# Substitutions in a nanobody against an Asp23/Gls24 family protein

The starting design was a 118-residue nanobody (VHH) seated on a largely helical face of its target, an Asp23/Gls24 family envelope stress response protein from a Dermatophilaceae bacterium. All structures and binding outcomes here were computed, and none came from an assay.

Target sequence: MTRELPSAETVDVIRAAVLGVPGVAGLHAGAYGEAATHFPGRSVPGVQVRPEGASVHLVLAWGAPAEATASEVRAVVSRITDRPVDVVIEDVAGPAGPMMGEDSGP

Starting nanobody: QVQLQESGGGLVQPGGSLRLSCAASGSSFSIFIMGWYRQVPGKERELVATISNYLIIQFADSARGRFTISRGNAKNTVYLQMNNLKPEDTAVYYCWSLPNSPSGRLTWGQGTQVTVSS

Modelled complex:
Amino acid sequence: MTRELPSAETVDVIRAAVLGVPGVAGLHAGAYGEAATHFPGRSVPGVQVRPEGASVHLVLAWGAPAEATASEVRAVVSRITDRPVDVVIEDVAGPAGPMMGEDSGP
Amino acid sequence: QVQLQESGGGLVQPGGSLRLSCAASGSSFSIFIMGWYRQVPGKERELVATISNYLIIQFADSARGRFTISRGNAKNTVYLQMNNLKPEDTAVYYCWSLPNSPSGRLTWGQGTQVTVSS
């Protein structure tokens, strides 16, 4: 049988895996919040899973190699979902230190 | 095929501590990320904590500040230290892993019961 994780569990695992890749500073819901998955009482920015493919919208860490980071994210997510994966870098985090606040996590 | 073996669950009073362990075996591939999921009676399953092979860690908001997660020197063991336990932490805790296998298989353990009760 093909892997049949419930949608919420699949999205949560994808989020954790993406944030587990060096060079990812966070996930990004897009300029208008359009790139997210919504559940009762919460949402997961930057992760969408559809029958035809999955997408990840991320914030790249300062100085991280964009192509290599996106490539690893795509590889990891494709192992979870078994469908084509698009990776979109929406933003680049600023240098650590005088940042204006948290990027996407606590 | 990765096999996961959990241990460390049990009955504890509120404010107590438990340490869960999960060992992965049976794979020629390294493990990219391991973590813990829990099923609280009457609630959705919750991804509690994860740790990648790069030692990048995430926590659920409900666990942050009270739980810690670490990976053993052998790299295929994960530990969840749970402190200041509360009745709402009562759940079955499942270890899970994603290996660096080309086929991309998630693996779940059989679960270990944690009960926090006065």
């Amino acid at each position: 049988m093909t892997r049949e994780l419930p949608s919420a569990e699949t999205v949560d695992v994808i989020r954790a895996a993406v944030l587990g890749v060096p060079g990812v500073a966070g996930l990004h819901a897009g300029a208008y919040g359009e790139a997210a998955t919504h559940f009762p009482g919460r949402s997961v920015p930057g992760v969408q899973v559809r029958p035809e493919g999955a997408s990840v919208h991320l914030v790249l860490a300062w100085g991280a190699p964009a192509e290599a980071t996106a490539s690893e994210v795509r590889a990891v997510v494709s192992r979870i979902t078994d469908r084509p994966v698009d990776v979109v870098i929406e933003d680049v985090a600023g240098p650590a230190g005088p940042m204006m606040g948290e990027d996407s996590g606590p | 095929q990765v096999q996961l073996q959990e241990s460390g669950g049990g009955l504890v009073q509120p404010g107590g501590s438990l340490r869960l362990s999960c060992a992965a075996s049976g794979s020629s591939f390294s493990i990219f990320i391991m973590g813990w999921y829990r099923q609280v009676p009457g609630k959705e399953r919750e991804l509690v904590a994860t740790i990648s092979n790069y030692l990048i860690i995430q926590f659920a908001d409900s666990a942050r500040g009270r739980f810690t997660i670490s990976r053993g020197n052998a790299k295929n063991t994960v530990y969840l230290q749970m402190n200041n336990l509360k009745p709402e932490d009562t759940a079955v805790y499942y270890c899970w892993s994603l290996p660096n296998s080309p086929s991309g298989r998630l693996t779940w353990g059989q679960g270990t019961q944690v009960t926090v009760s006065s």

Numbering is sequential along each chain and follows no antibody scheme. Residues belong to the binder unless identified as the target's.

In CDR1, F32 lay against target A17, V21 and V76, and I33 against target A16. CDR2 followed the end of that helix into a loop: T50 met target A16, Q58 met target L19, and I56 covered target G20 and P22. S52 hydrogen-bonded to the backbone of target G20, while Y54 rested on target P22 and hydrogen-bonded to target E72.

CDR3 placed W96 on target V13, L98 on target I80, and L106 on target L5 and V13. From the framework, Y37 and R45 met target E9, the latter through a salt bridge, while L47 touched target D12 and W108 touched target L5.

Each mutant was made from, and compared with, the best design so far, called the reference.

## Y54->G/I56->T/Q58->N

With Y54->G/I56->T/Q58->N introduced, the predicted affinity for the target fell sharply. The three original CDR2 side chains had covered target L19, G20, P22 and E72, and the mutant could not be placed reliably. Shrinking all three probably removed too much contact surface, though their separate shares were unresolved.

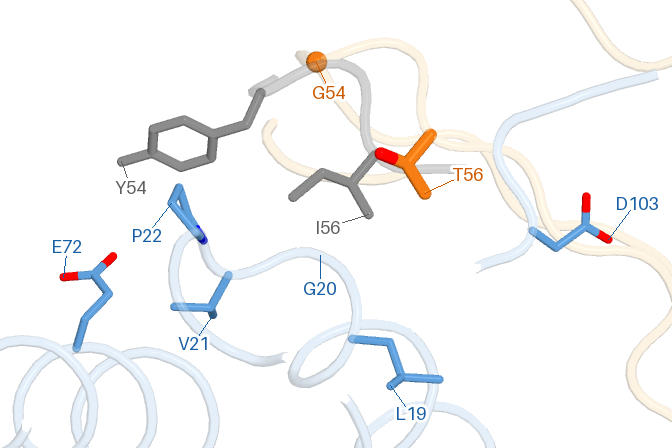
I56->T and Y54->G near target L19, G20, P22 and E72, with old side chains in gray, new ones in orange and target residues in blue. Each close-up shows one of several predicted models, with close polar atoms joined by dashes; the text goes by what most predictions agree on, which may be fewer bonds.

## I56->L

Computationally, the binder carrying I56->L bound less favorably than the reference. Isoleucine had touched target G20 and P22, whereas leucine touched only the glycine. The two side chains are equal in size and similarly hydrophobic, which pointed to shape as the cause.

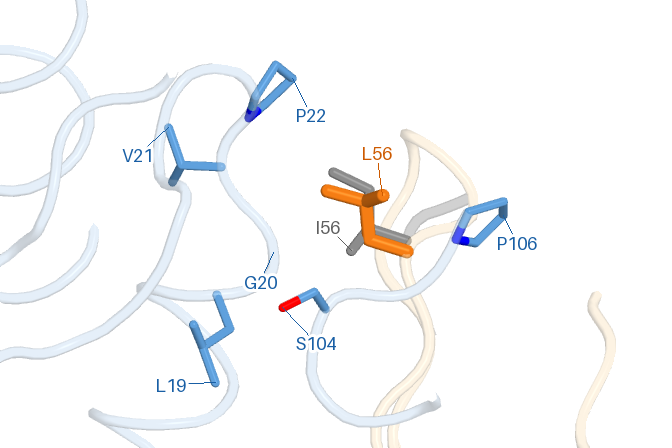
I56->L beside target L19, G20, V21 and P22.

## I56->E/N100->K/S103->A

Once I56->E/N100->K/S103->A was introduced, the modelled interaction weakened greatly, and no dependable pose emerged. N100 had only grazed target R79, and S103 had had no steady partner. A charge in place of I56, against uncharged target G20 and P22, was a plausible cause but was not tested alone.

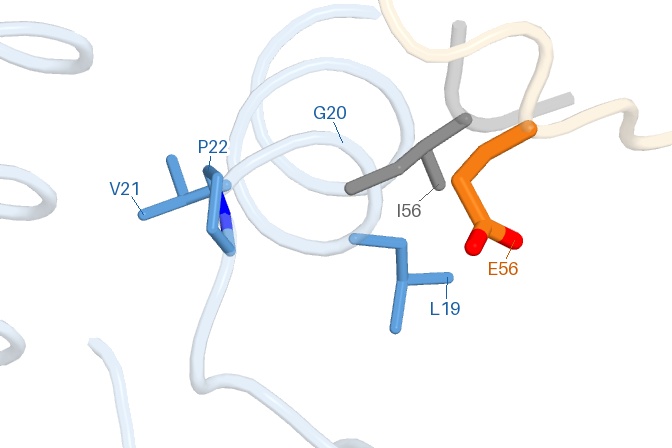
I56->E with target L19, G20, V21 and P22.

## Y54->L

With Y54->L introduced, predicted affinity dropped steeply, and the binder's placement became uncertain. Tyrosine had supplied both a ring against target P22 and a hydrogen bond to target E72. Leucine has neither a flat aromatic face nor a hydroxyl, so hydrophobicity alone appeared insufficient here.

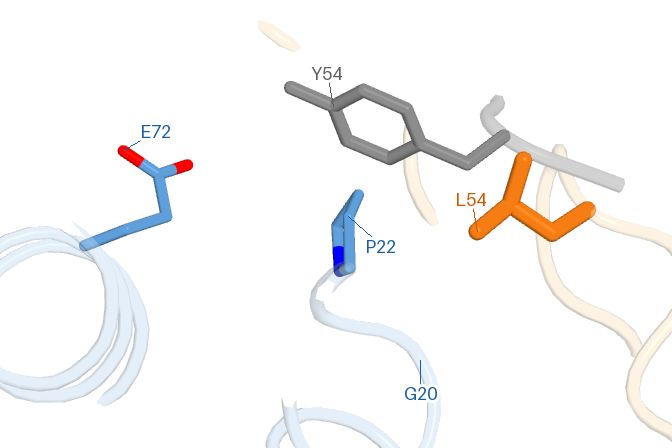
Y54->L with target G20, P22 and E72.

## I33->L/I56->L/L98->M

Computationally, the binder carrying I33->L/I56->L/L98->M bound far less favorably than the reference. The original residues had touched target A16, G20, P22 and I80, but the mutant gave no trustworthy structure for comparison. I56->L had cost less alone, suggesting that one or both of the other substitutions added to the loss.

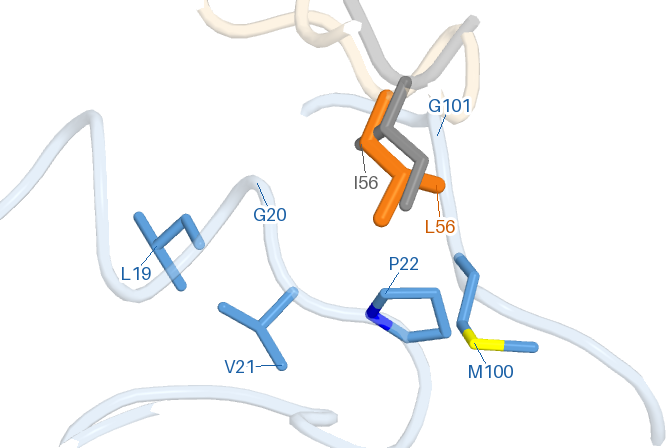
I56->L from the triple mutant, near target L19, G20, V21 and P22.

## N100->E

Once N100->E was introduced, the predicted interaction persisted at about the same strength. A glancing contact with target R79 became a backbone hydrogen bond, but the new carboxylate formed no salt bridge. The starting design remained the reference.

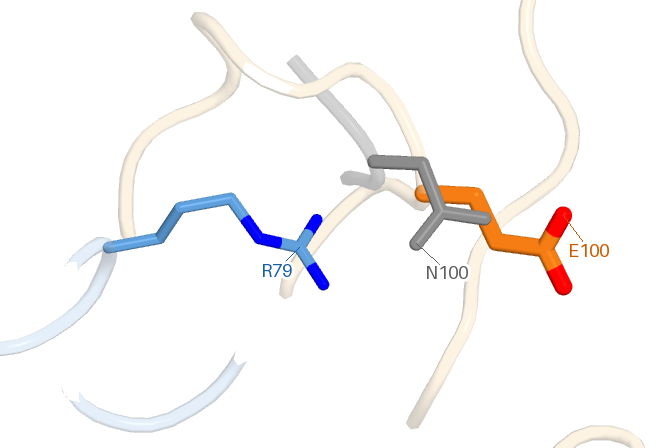
N100->E beside target R79.

## L98->I

With L98->I introduced, predicted affinity rose greatly, and this mutant became the reference. Leucine had touched target I80, while isoleucine reached target R79 as well.

Other contacts shifted too. Y37 gained a hydrogen bond to target D12, Q58 gained one to the backbone of target A16, and R105 settled against target R79, while I33 and T50 eased away from target A16. Moving the side-chain branch closer to the backbone may have improved the seating of the whole binder.

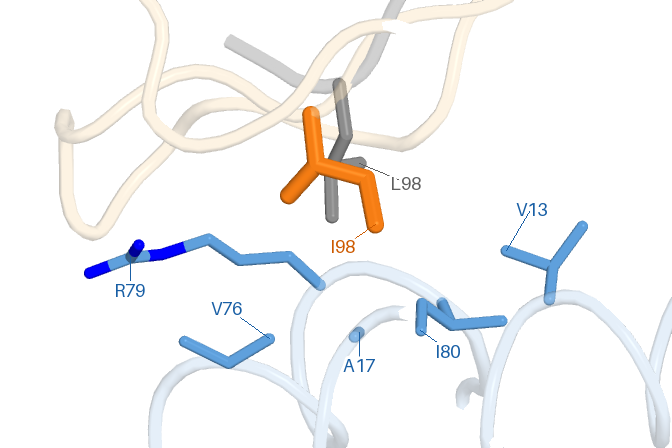
L98->I among target V13, A17, V76, R79 and I80.

## T50->L

Computationally, the binder carrying T50->L bound much less favorably than the reference and had no reliable pose. Threonine had only brushed target A16, so lost contacts did not explain the result. The larger leucine may have crowded the interface or disturbed the base of CDR2.

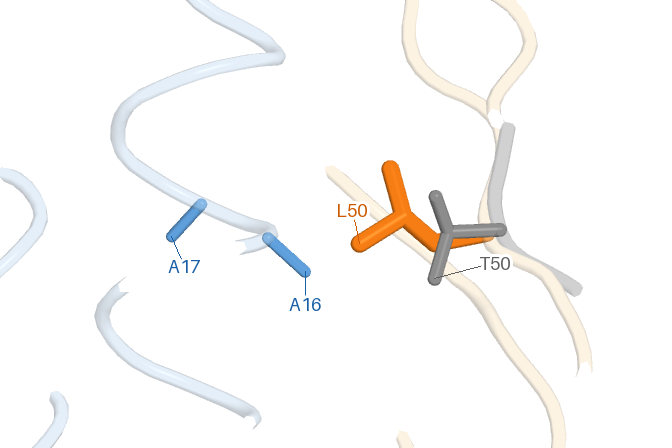
T50->L near target A16 and A17, with the mutant laid onto the earlier design's pose.

## Y54->V/N100->S/G104->F

Once Y54->V/N100->S/G104->F was introduced, the modelled interaction weakened severely. V54 still touched target P22 but lost target E72. Nearby, S52 lost its hydrogen bond to target G20, and I56 slipped off target P22. Positions 100 and 104 met target R79 as before, through a backbone hydrogen bond and a faint contact respectively. Together with Y54->L, this made loss of the tyrosine the likeliest cause, without isolating it.

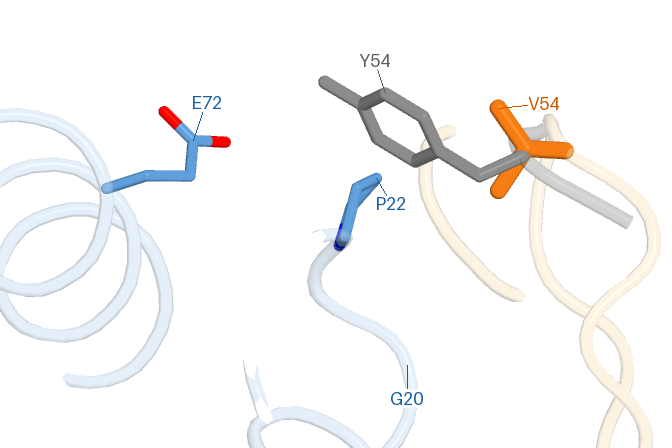
Y54->V with target G20, P22 and E72.

## L106->D

With L106->D introduced, predicted affinity held roughly steady, but the binder adopted a different pose. Leucine had lain against target V13 and I80 and shared a backbone-to-backbone hydrogen bond with target R79. Aspartate instead sat on target A66, near the like charge of target E67. The result therefore did not show that the original site tolerated a charge, and L106 was kept.

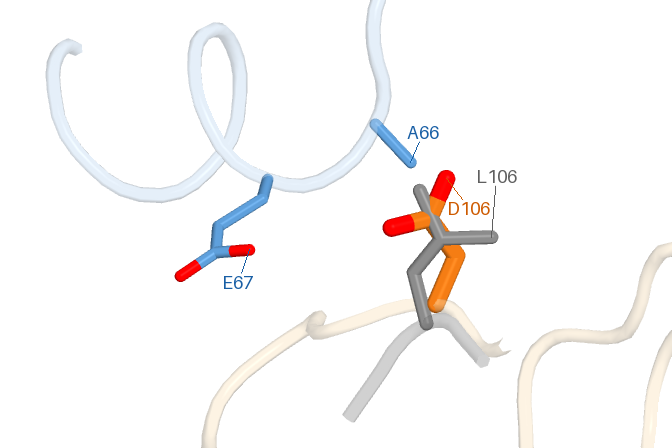
L106->D near target A66 and E67, with the old binder laid onto the new pose.

## I33->M

Computationally, the binder carrying I33->M bound more favorably than the reference and replaced it. Isoleucine had scarcely reached target A16 and A17, whereas methionine packed against both. Its longer, flexible chain probably spanned the space above these small side chains. The gain came despite the loss of a salt bridge between R105 and target D82.

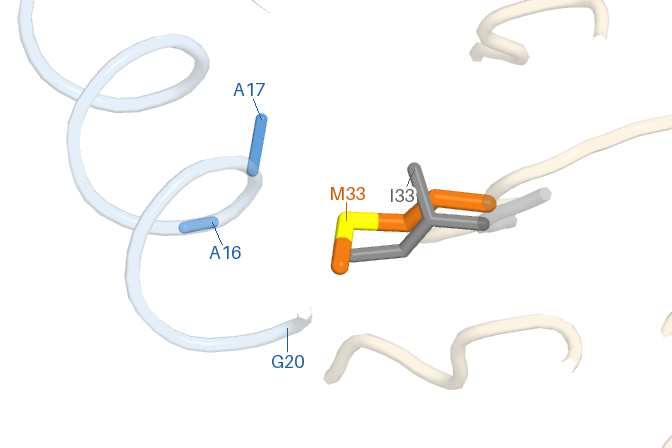
I33->M with target A16, A17 and G20.

## Q58->N

Once Q58->N was introduced, the predicted interaction weakened. Glutamine had touched target A16 and L19 and hydrogen-bonded to the alanine's backbone, while asparagine made no lasting contact. The same amide on a chain one carbon shorter apparently could not reach, and renewed packing of T50 against target A16 did not make up the difference.

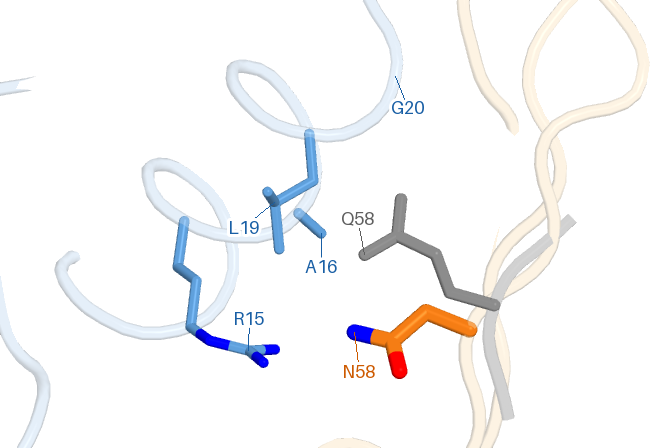
Q58->N near target R15, A16, L19 and G20.

## R105->L

With R105->L introduced, computed affinity held about steady. Leucine preserved the contact with target R79 and added one with target D82, suggesting that this position did not need a positive charge. The reference stayed as it was.

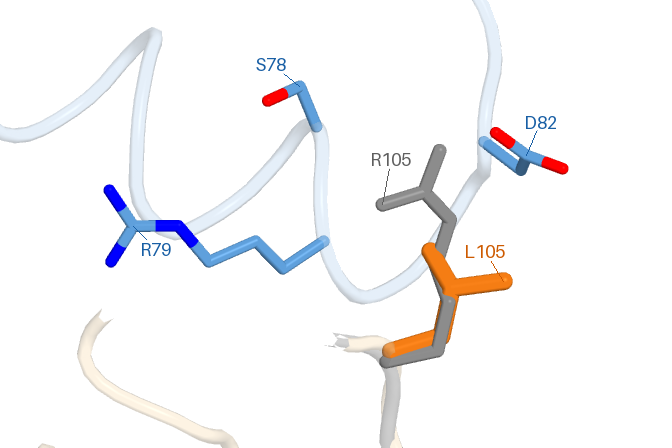
R105->L beside target S78, R79 and D82.

## M33->L/Y54->Q/R105->E

Computationally, the binder carrying M33->L/Y54->Q/R105->E bound far less favorably than the reference and could not be positioned with confidence. It gave up the methionine on target A16 and A17, the tyrosine on target P22 and E72, and the arginine on target R79. The loss matched earlier Y54 replacements, although shorter reach at 33 or an acid near target D82 could also have contributed.

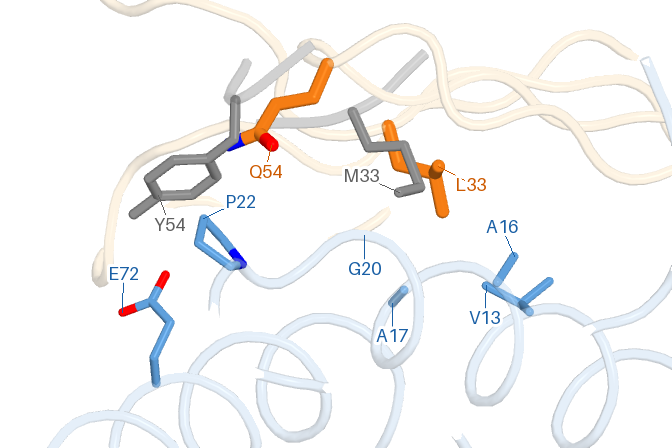
M33->L and Y54->Q with target A16, A17, P22 and E72.

## F32->Y

Once F32->Y was introduced, the modelled interaction remained about as strong. The ring stayed against target A17, G20 and V76, lost its packing with target V21, and the tyrosine added hydrogen bonds to the backbone of target A17, G20 and V21. These may only have repaid the cost of removing water from the hydroxyl. F32 was retained.

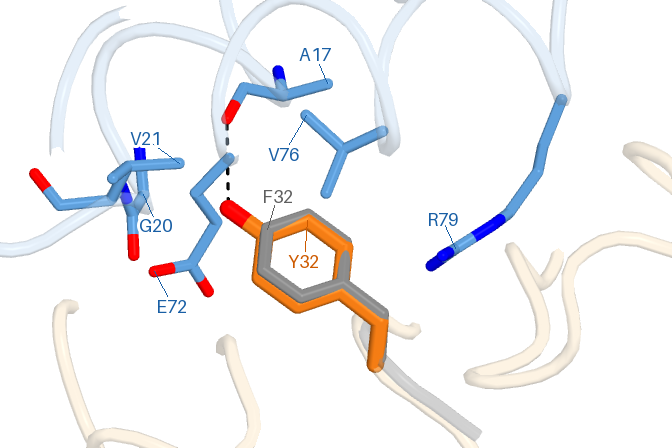
F32->Y among target A17, G20, V21 and V76.

## N53->D/N100->R/R105->L

With N53->D/N100->R/R105->L introduced, predicted affinity rose, and all three substitutions entered the reference. N100 had skimmed target R79, whereas R100 formed a salt bridge with target E72. L105 again added target D82 to the contact with target R79, and position 53 had no steady contact before or after. Backbone hydrogen bonding to target R79 moved from P99 to P102 and G104.

Since R105->L alone had been neutral, the salt bridge was an attractive explanation, but an indirect effect of D53 or a joint effect remained possible.

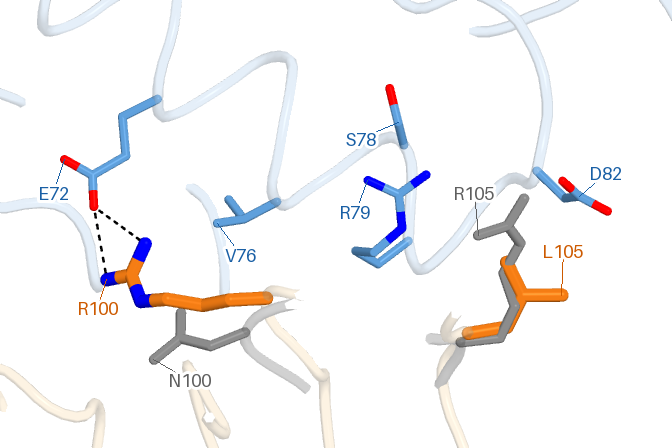
R105->L and N100->R with target E72, V76, R79 and D82.

## I56->V

Computationally, the binder carrying I56->V bound comparably to the reference, which was kept. Valine held on to target G20 and lost target P22, just as leucine had. That lost contact therefore seemed insufficient to explain the leucine penalty. The beta branch shared by valine and isoleucine may have mattered more, though the two mutants came from different references.

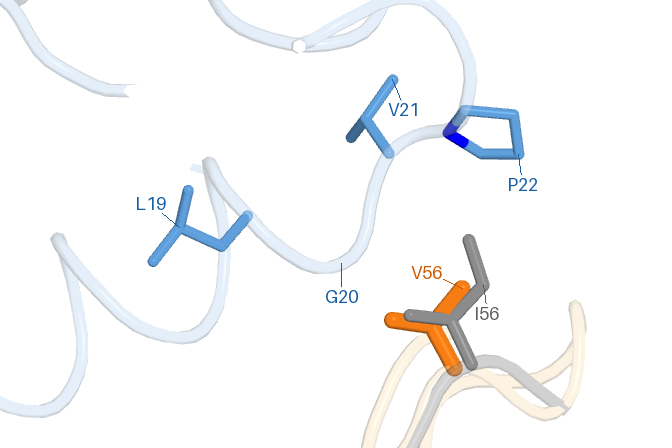
I56->V beside target L19, G20, V21 and P22.

## S52->G/P99->V/L105->V

Once S52->G/P99->V/L105->V was introduced, the predicted interaction weakened drastically, leaving no credible pose. S52 had hydrogen-bonded to target G20, P99 had rested on target R79, and L105 on target R79 and D82. A missing hydroxyl, a looser CDR3 or a shorter side chain at 105 could each have contributed.

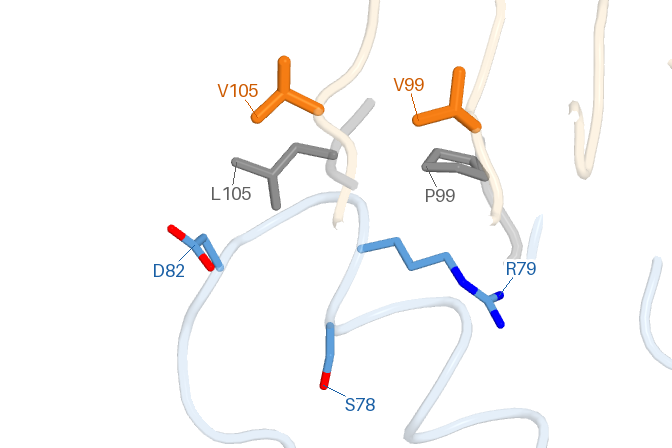
L105->V and P99->V near target S78, R79 and D82.

## I33->M/N53->D/L98->I/N100->R/R105->L

The best design overall carried these five substitutions. It was predicted to bind far better than the starting design, and its interface was modelled with confidence.

Final nanobody: QVQLQESGGGLVQPGGSLRLSCAASGSSFSIFMMGWYRQVPGKERELVATISDYLIIQFADSARGRFTISRGNAKNTVYLQMNNLKPEDTAVYYCWSIPRSPSGLLTWGQGTQVTVSS

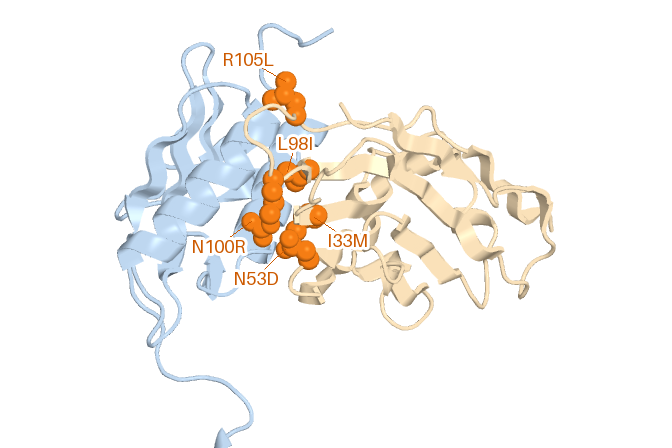
The whole final complex, with the target in pale blue, the binder in pale orange and side chains that differ from the start as orange spheres.

## What the predictions favored

On the target's helices, the predictions favored closely fitted hydrophobic side chains. The clearest cases were isoleucine at 98, against target V13, R79 and I80, and methionine at 33, over target A16 and A17. Either phenylalanine or tyrosine served at 32. W96 and L106 covered target V13, while the framework residues Y37, R45, L47 and W108, which were never varied, held target E9, D12 and V13.

Around the target's loop, they favored tyrosine at 54 for target P22 and E72, a beta-branched hydrophobic residue at 56, and glutamine at 58 to reach the backbone of target A16. The best design also had S52 bonded to target G20, R100 paired with target E72, and the CDR3 backbone engaging target R79, although none of these contributions was isolated.

The predictions argued against leucine at 50 or 56, a shorter amide at 58, and replacing Y54, since every mutant lacking that tyrosine fared far worse. Added contacts at 32, 100 or 105 did not by themselves ensure a gain, whereas small changes in reach and branching moved predicted affinity in both directions.